The target was an ASCH domain-containing protein from Lactobacillaceae.

Target sequence: MTNEEFFQAAKDSGVVPADAKLQSSFQFGVEADELAALVLKGKKTATASALELYQIDNYPLPEEGAFDIVLNSADEPVCVIQNDGVVIETYNNVSRFHAAAEGEGDLSLAYWRRVHEAFFTEEFEKANLTFDPDQTPIVLESFHMVYPGFDLN

Starting minibinder sequence: QKYFKITLSPEAEKVLNKLLSDKDKKEFKKFLKRLERLAREVFEELEDGEFTPKTLFRKARLINQFRFGYRFLRQVAEGASNGSIEMKMKLVER

A model of the two together, with the target as the first chain:
């Protein structure tokens, strides 16, 4: 199923407005299948990405209220999410509540920092940028799944 | 006029006010307000007889996020509180 077909199915079900536009489609940066499954289970309601990587690729920042498709590791649509808010924080200023909302591991800030410091360090090296936890701005998104619904179906 | 209010037990209030940073407290309070808004929307849809897939998804989301909020407070309190941590959603009239 293409992204366009999947998004249209979400509209046809009535959970997405008929005139809504798809903002983007994306894989989560690490463990795309596992993180998408956390969204389907309702355990993952937040994500973090690097502002500087958005700027390099000339991607517009995510917007509150916008709809996105989460893809699996095969670039197949898994779910439609709706953005609940966007905040930019330096990496070391990311909160315990945000870490828990990402739904990973034991939900602790310590776990989140261990995983994300490794991830951002690697991604910044690939882009010939320096990741500095005290200075690097992180785009923090809150969201909820709107389609297809939780795994109870 | 009806609206929903989430109330916290005394032990849950202690966690919120004494064990969380100011930043986490502010974010948790915003999260609770979003839940209260969602609860009102679901209630209005159900009162209007709207038993659509959208209403069912939003109800499931409300339950799931309420459970998340409760688990977050419990995890923050781990080892720090002997009292019962409770969150309750209450319908309030004007």

All structures and binding outcomes here were computed, and none was measured.

## Variant 1: L19→E

The binder replacement L19→E was predicted to weaken binding. In helix 1, leucine and glutamate alike only grazed target R96. Elsewhere, binder V76 lost its contact with R96, and binder K23 traded packing against target N93 for a hydrogen bond to its backbone. The added charge may have unsettled the binder's own packing. The starting design remained the incumbent.

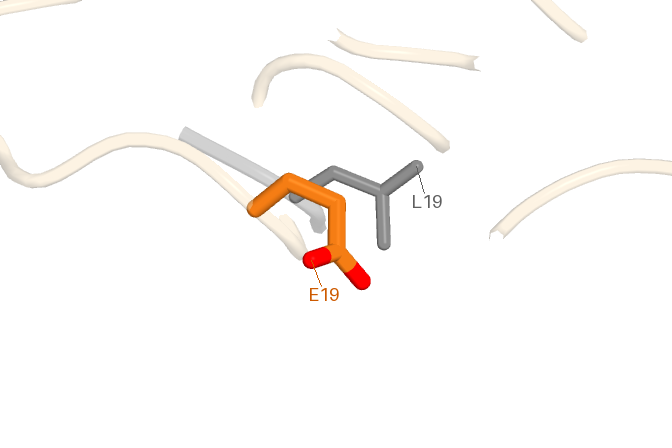
L19→E, with no target residue near enough to draw; close-ups show the old side chain in gray, the new in orange and target residues in blue. Only one of the repeated predictions is pictured each time, with dashes for its possible hydrogen bonds; only those that persist from model to model count as bonds in the text.

## Variant 2: P53→Q

P53→Q gave a better predicted binder and became the incumbent. The proline, in helix 3, had no stable contact with the target. Glutamine brushed target S13, while binder I63 gained packing against target L152. Such a light touch explains little, so removing a rigid proline may also have let the helix settle more favorably.

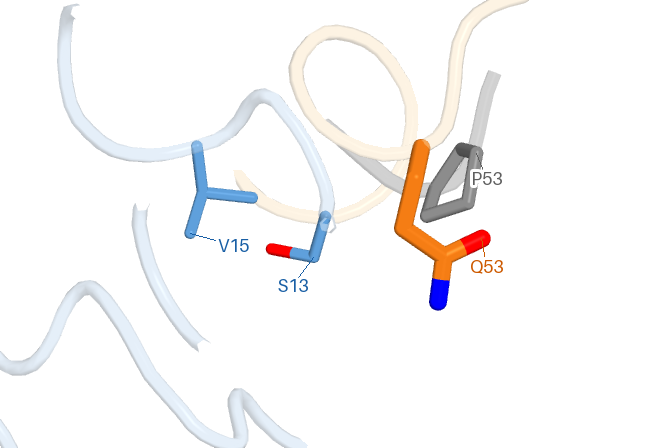
P53→Q beside target S13 and V15.

## Variant 3: R61→F/F68→L

With R61→F/F68→L, both in helix 3, the design was predicted to bind far worse. Binder R61 had hydrogen-bonded to target H144; phenylalanine lay against target T45 and H144 but could not supply that bond. Binder F68 had covered target F97, A100 and A101, and the smaller leucine no longer reached A100. Either loss could have mattered, and neither replacement was kept.

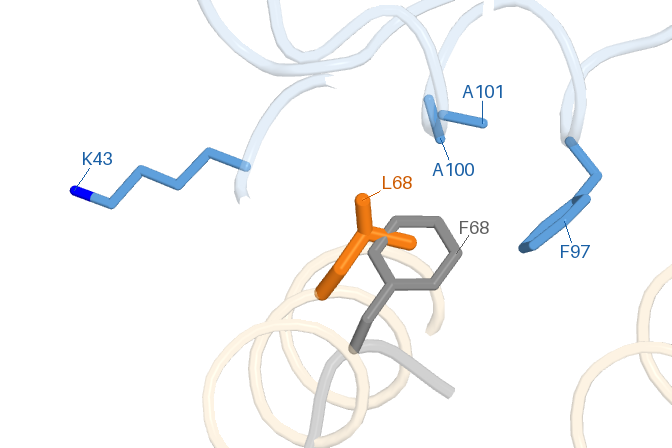
F68→L with target K43, F97, A100 and A101.

## Variant 4: F57→M

F57→M was predicted to strengthen binding, and it joined Q53 in the incumbent. From helix 3, phenylalanine had rested on target V15, P148 and G149. Methionine lay along target M145, V146, G149 and F150, its flexible chain perhaps following this nonpolar stretch better than a rigid ring. Binder Q53 now met V15 and hydrogen-bonded to the P148 backbone. These gains apparently outweighed lost packing against target L152 and a lost bond from binder N64 to the backbone of target G42.

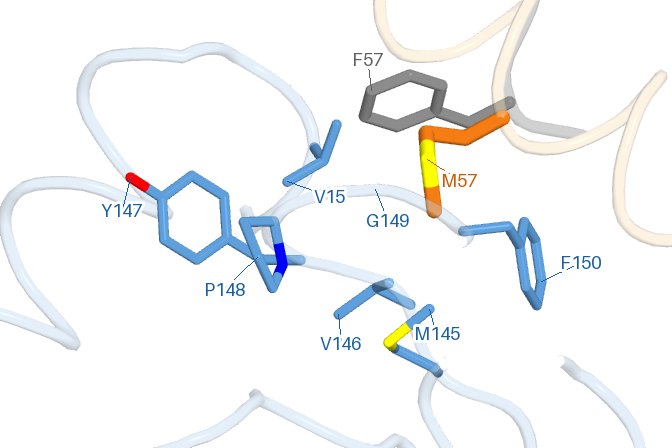
F57→M among target V15 and M145 through F150.

## Variant 5: F28→L

F28→L, in helix 2, was predicted to be harmless but brought no gain. Both side chains packed against target F97, suggesting that this contact needed a hydrophobic group but not necessarily a ring. The incumbent kept F28.

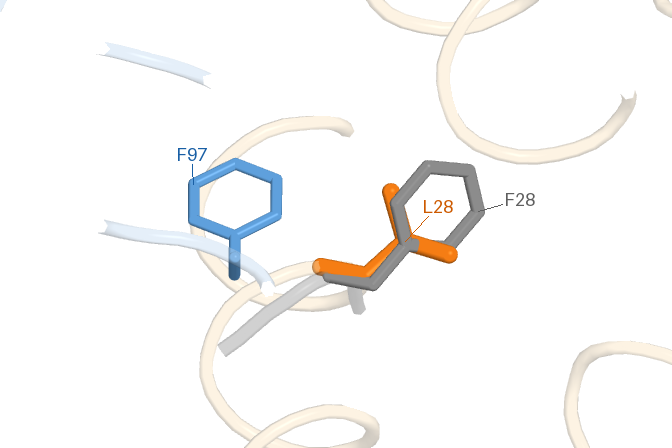
F28→L next to target F97.

## Variant 6: F72→V/V76→L

The helix 3 pair F72→V/V76→L made a far poorer predicted binder and was dropped. Binder F72 had spanned target R96, F97 and A100, whereas valine scarcely reached A100. Leucine at binder position 76, despite its size, only skimmed R96, where valine had packed. Hydrogen bonds from binder D24 and Q53 to the target backbone also disappeared. Losing the broad ring was a plausible cause, though neither replacement was tested alone.

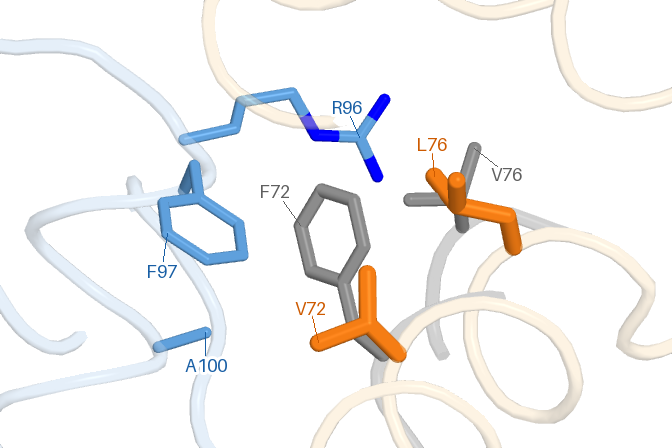
F72→V/V76→L with target R96, F97 and A100.

## Variant 7: F68→V/F72→K

F68→V/F72→K was predicted to be very harmful, and the incumbent stood. The two binder phenylalanines had together covered target R96, F97, A100 and A101. The variant could not be placed reliably on the target, so its contacts were unknown. Presumably a small valine and a charged lysine were poor partners for a largely nonpolar patch bordered by an arginine.

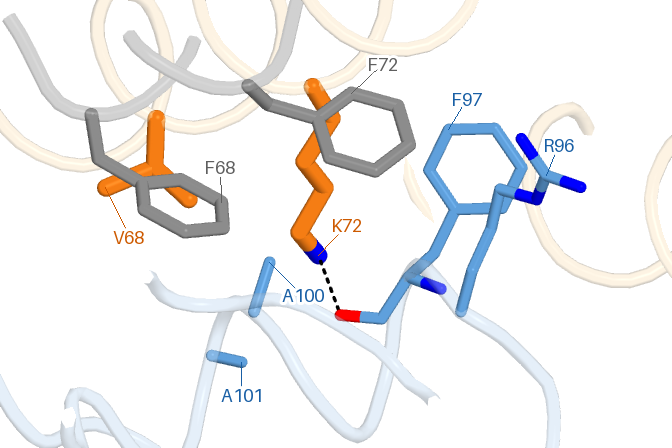
F68→V/F72→K with target R96, F97, A100 and A101.

## Variant 8: R61→Y/F68→L

Combining R61→Y/F68→L was predicted to weaken binding greatly. In the incumbent, binder R61 formed a salt bridge with target D84 and leaned on target H144 and F150; tyrosine retained only H144. Binder L68 still met target A100 and A101 but missed F97, which also lost contacts with binder D24 and E27. With both sites disturbed, the cost could not be assigned to either, and the pair was discarded.

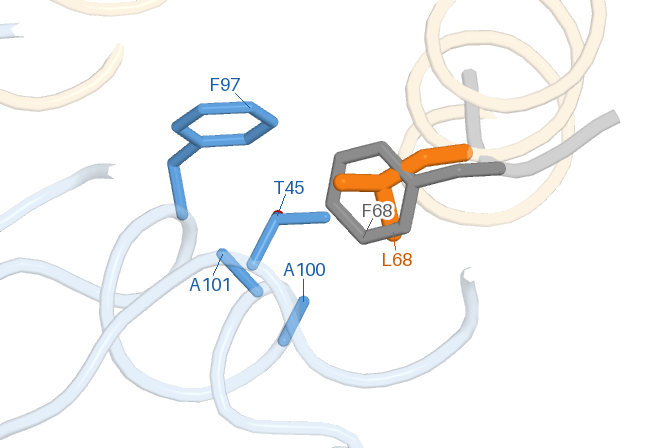
F68→L with target T45, F97, A100 and A101.

## Variant 9: R61→Y

On its own, R61→Y produced a design predicted to bind far worse. Tyrosine again touched target H144 without the D84 salt bridge or the F150 packing, and binder Q53 lost its bond to the backbone of target P148. This replacement was therefore enough for a large loss with binder F68 intact, probably because a neutral ring lacks arginine's charge and flexible reach. R61 stayed.

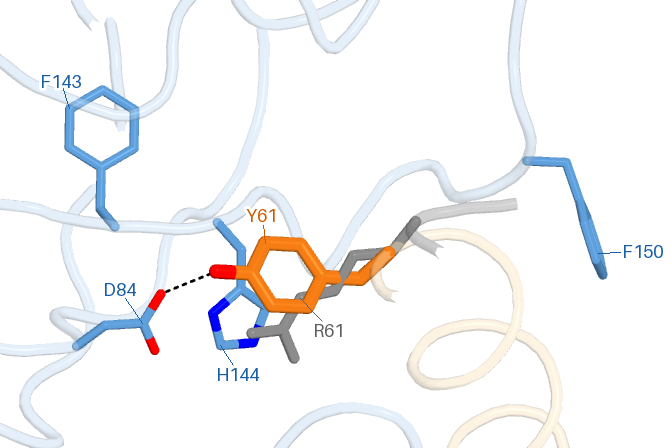
R61→Y among target D84, F143, H144 and F150.

## Variant 10: D24→E/Q75→M

D24→E/Q75→M was predicted to be helpful, and both replacements entered the incumbent. In helix 2, aspartate had touched target R96 and hydrogen-bonded to the backbones of R96 and F97. Glutamate, one methylene longer, gave up the F97 bond but kept the R96 contacts, adding a salt bridge to R96 and packing against target S95. The backbone of binder L19 also gained a bond to R96.

In helix 3, glutamine had contacted target L107 and S108, while methionine met only L107, a suitably nonpolar partner. The new salt bridge is an appealing explanation, but the two contributions were not separated.

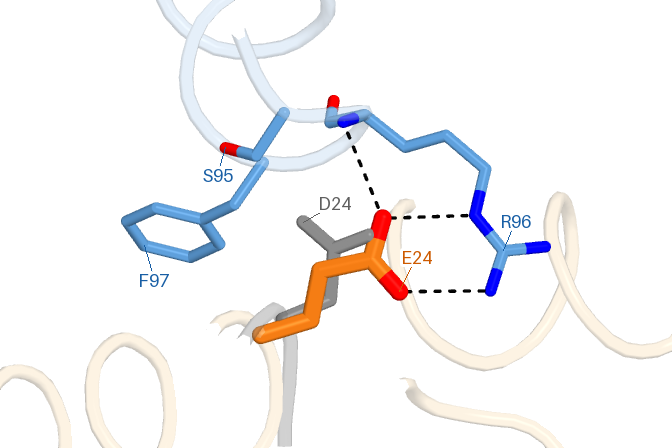
D24→E beside target S95, R96 and F97.

## Variant 11: E27→T/Q65→L

A design carrying E27→T/Q65→L was predicted to bind worse and was set aside. In helix 2, threonine preserved the packing against target F97 but lost glutamate's hydrogen bond to target S95, probably for lack of reach. Nearby, binder K23 and E24 lost their bonds to the target backbone. Binder position 65, in helix 3, made no lasting target contact either way, which points toward position 27 without proving it.

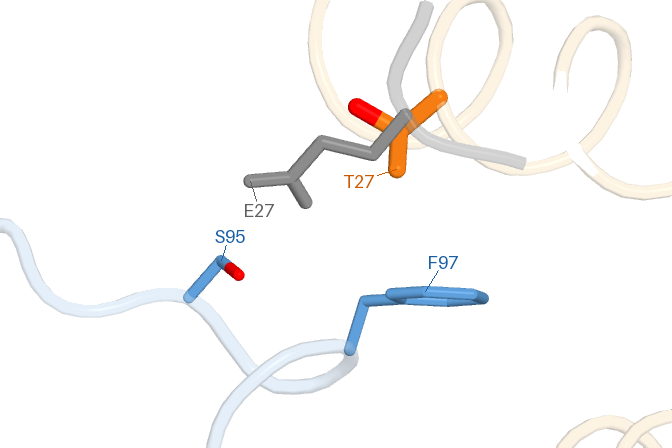
E27→T with target S95 and F97.

## Variant 12: L56→I

L56→I left predicted binding essentially unchanged. Neither side chain at this helix 3 position engaged the target consistently, and the two are alike in size and hydrophobicity. The incumbent retained leucine.

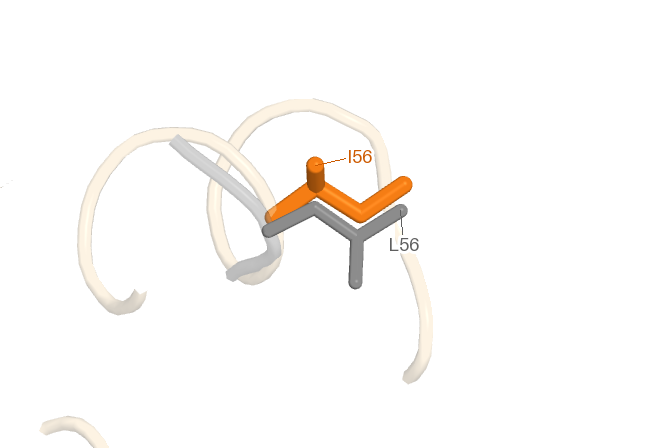
L56→I, with no target residue close enough to show.

## Variant 13: Y3→K/E11→A

Y3→K/E11→A was predicted to be neutral and was not carried forward. These binder positions, in strand 1 and helix 1 respectively, had no persistent target contacts before or after. That probably explains why the shift toward positive charge mattered so little.

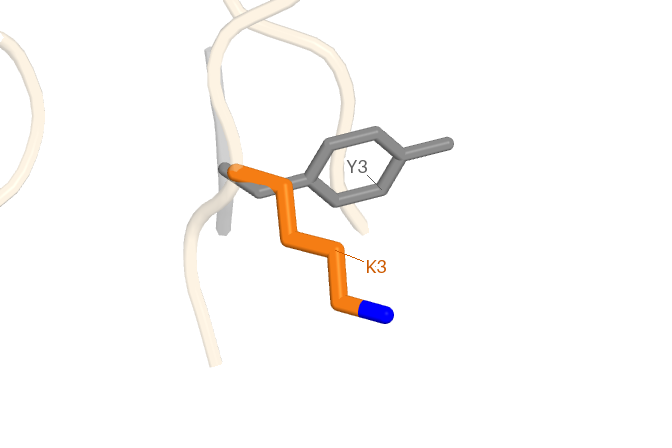
Y3→K, with no target residue within drawing range.

## Variant 14: A60→E

After A60→E, the design was predicted to bind about as well as the incumbent, which kept alanine. Both residues packed against target F150 from helix 3. Glutamate may have made that contact through its nonpolar stem while leaving its charge in solvent.

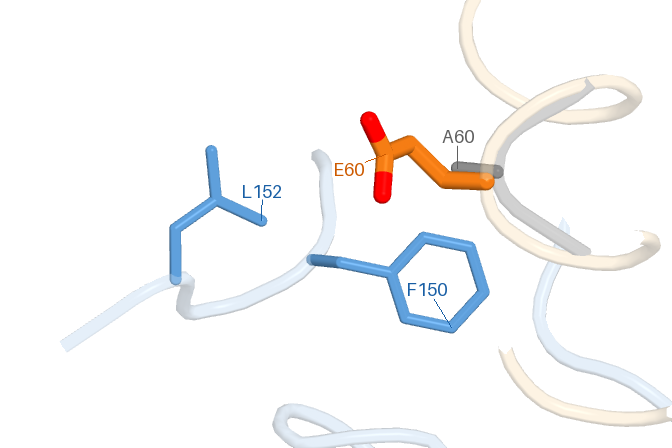
A60→E near target F150 and L152.

## Variant 15: L62→V

The prediction for L62→V was that it was harmless. Neither residue at this helix 3 position held a contact with the target. Its binder neighbor R61 lost packing against target F150, apparently at little cost. The incumbent was unchanged.

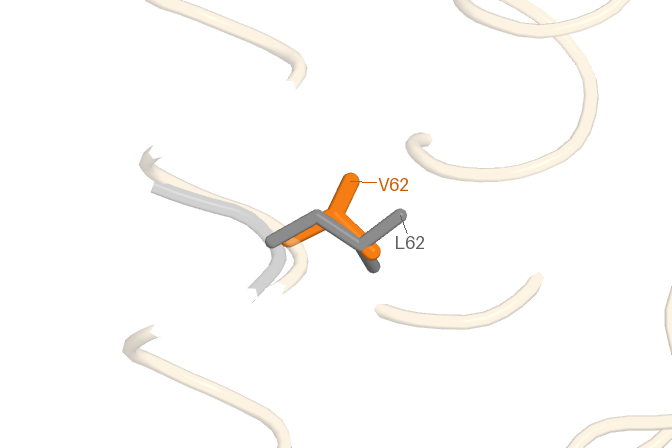
L62→V, with no target residue near enough to appear.

## The resulting design

The best design carried D24→E/P53→Q/F57→M/Q75→M. It was predicted to bind far better than the start, with a confidently modelled interface.

Final sequence: QKYFKITLSPEAEKVLNKLLSDKEKKEFKKFLKRLERLAREVFEELEDGEFTQKTLMRKARLINQFRFGYRFLRMVAEGASNGSIEMKMKLVER

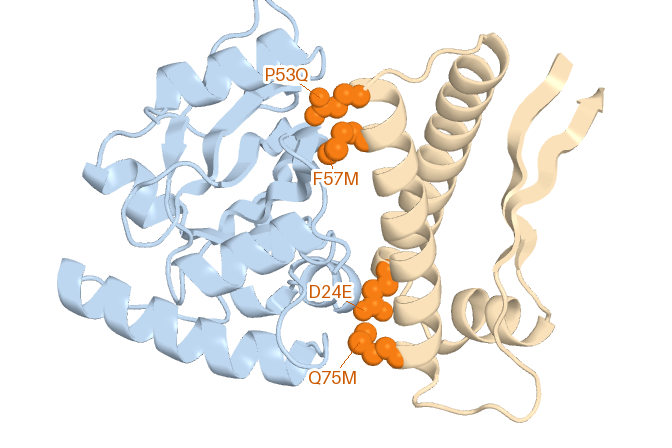
The final complex, with the target pale blue, the binder pale orange and side chains that differ from the start as orange spheres.

## What the predictions favored

The predictions favored broad hydrophobic cover over target F97, A100 and A101. Binder F68 and F72 supplied it, with F28 and F31 also meeting F97. Position 28 tolerated leucine, but every variant replacing F68 or F72 fared far worse. All of those were double replacements, so keeping both rings is the cautious reading.

Beside that patch, long polar side chains were favored: binder E24 paired with target R96, and binder E27 with target S95. Binder K23, never varied, formed a salt bridge with target E89. Methionine at binder position 75 lay against target L107, though its own benefit was not isolated.

Along helix 3, single replacements gave the clearest guidance. The predictions favored glutamine over proline at binder position 53, methionine over phenylalanine at 57 against the target stretch from M145 to F150, and arginine at 61 facing target D84 and H144. They argued against an aromatic residue at 61, glutamate at 19, smaller or charged side chains at 68 and 72, and, less certainly, a short side chain at 27.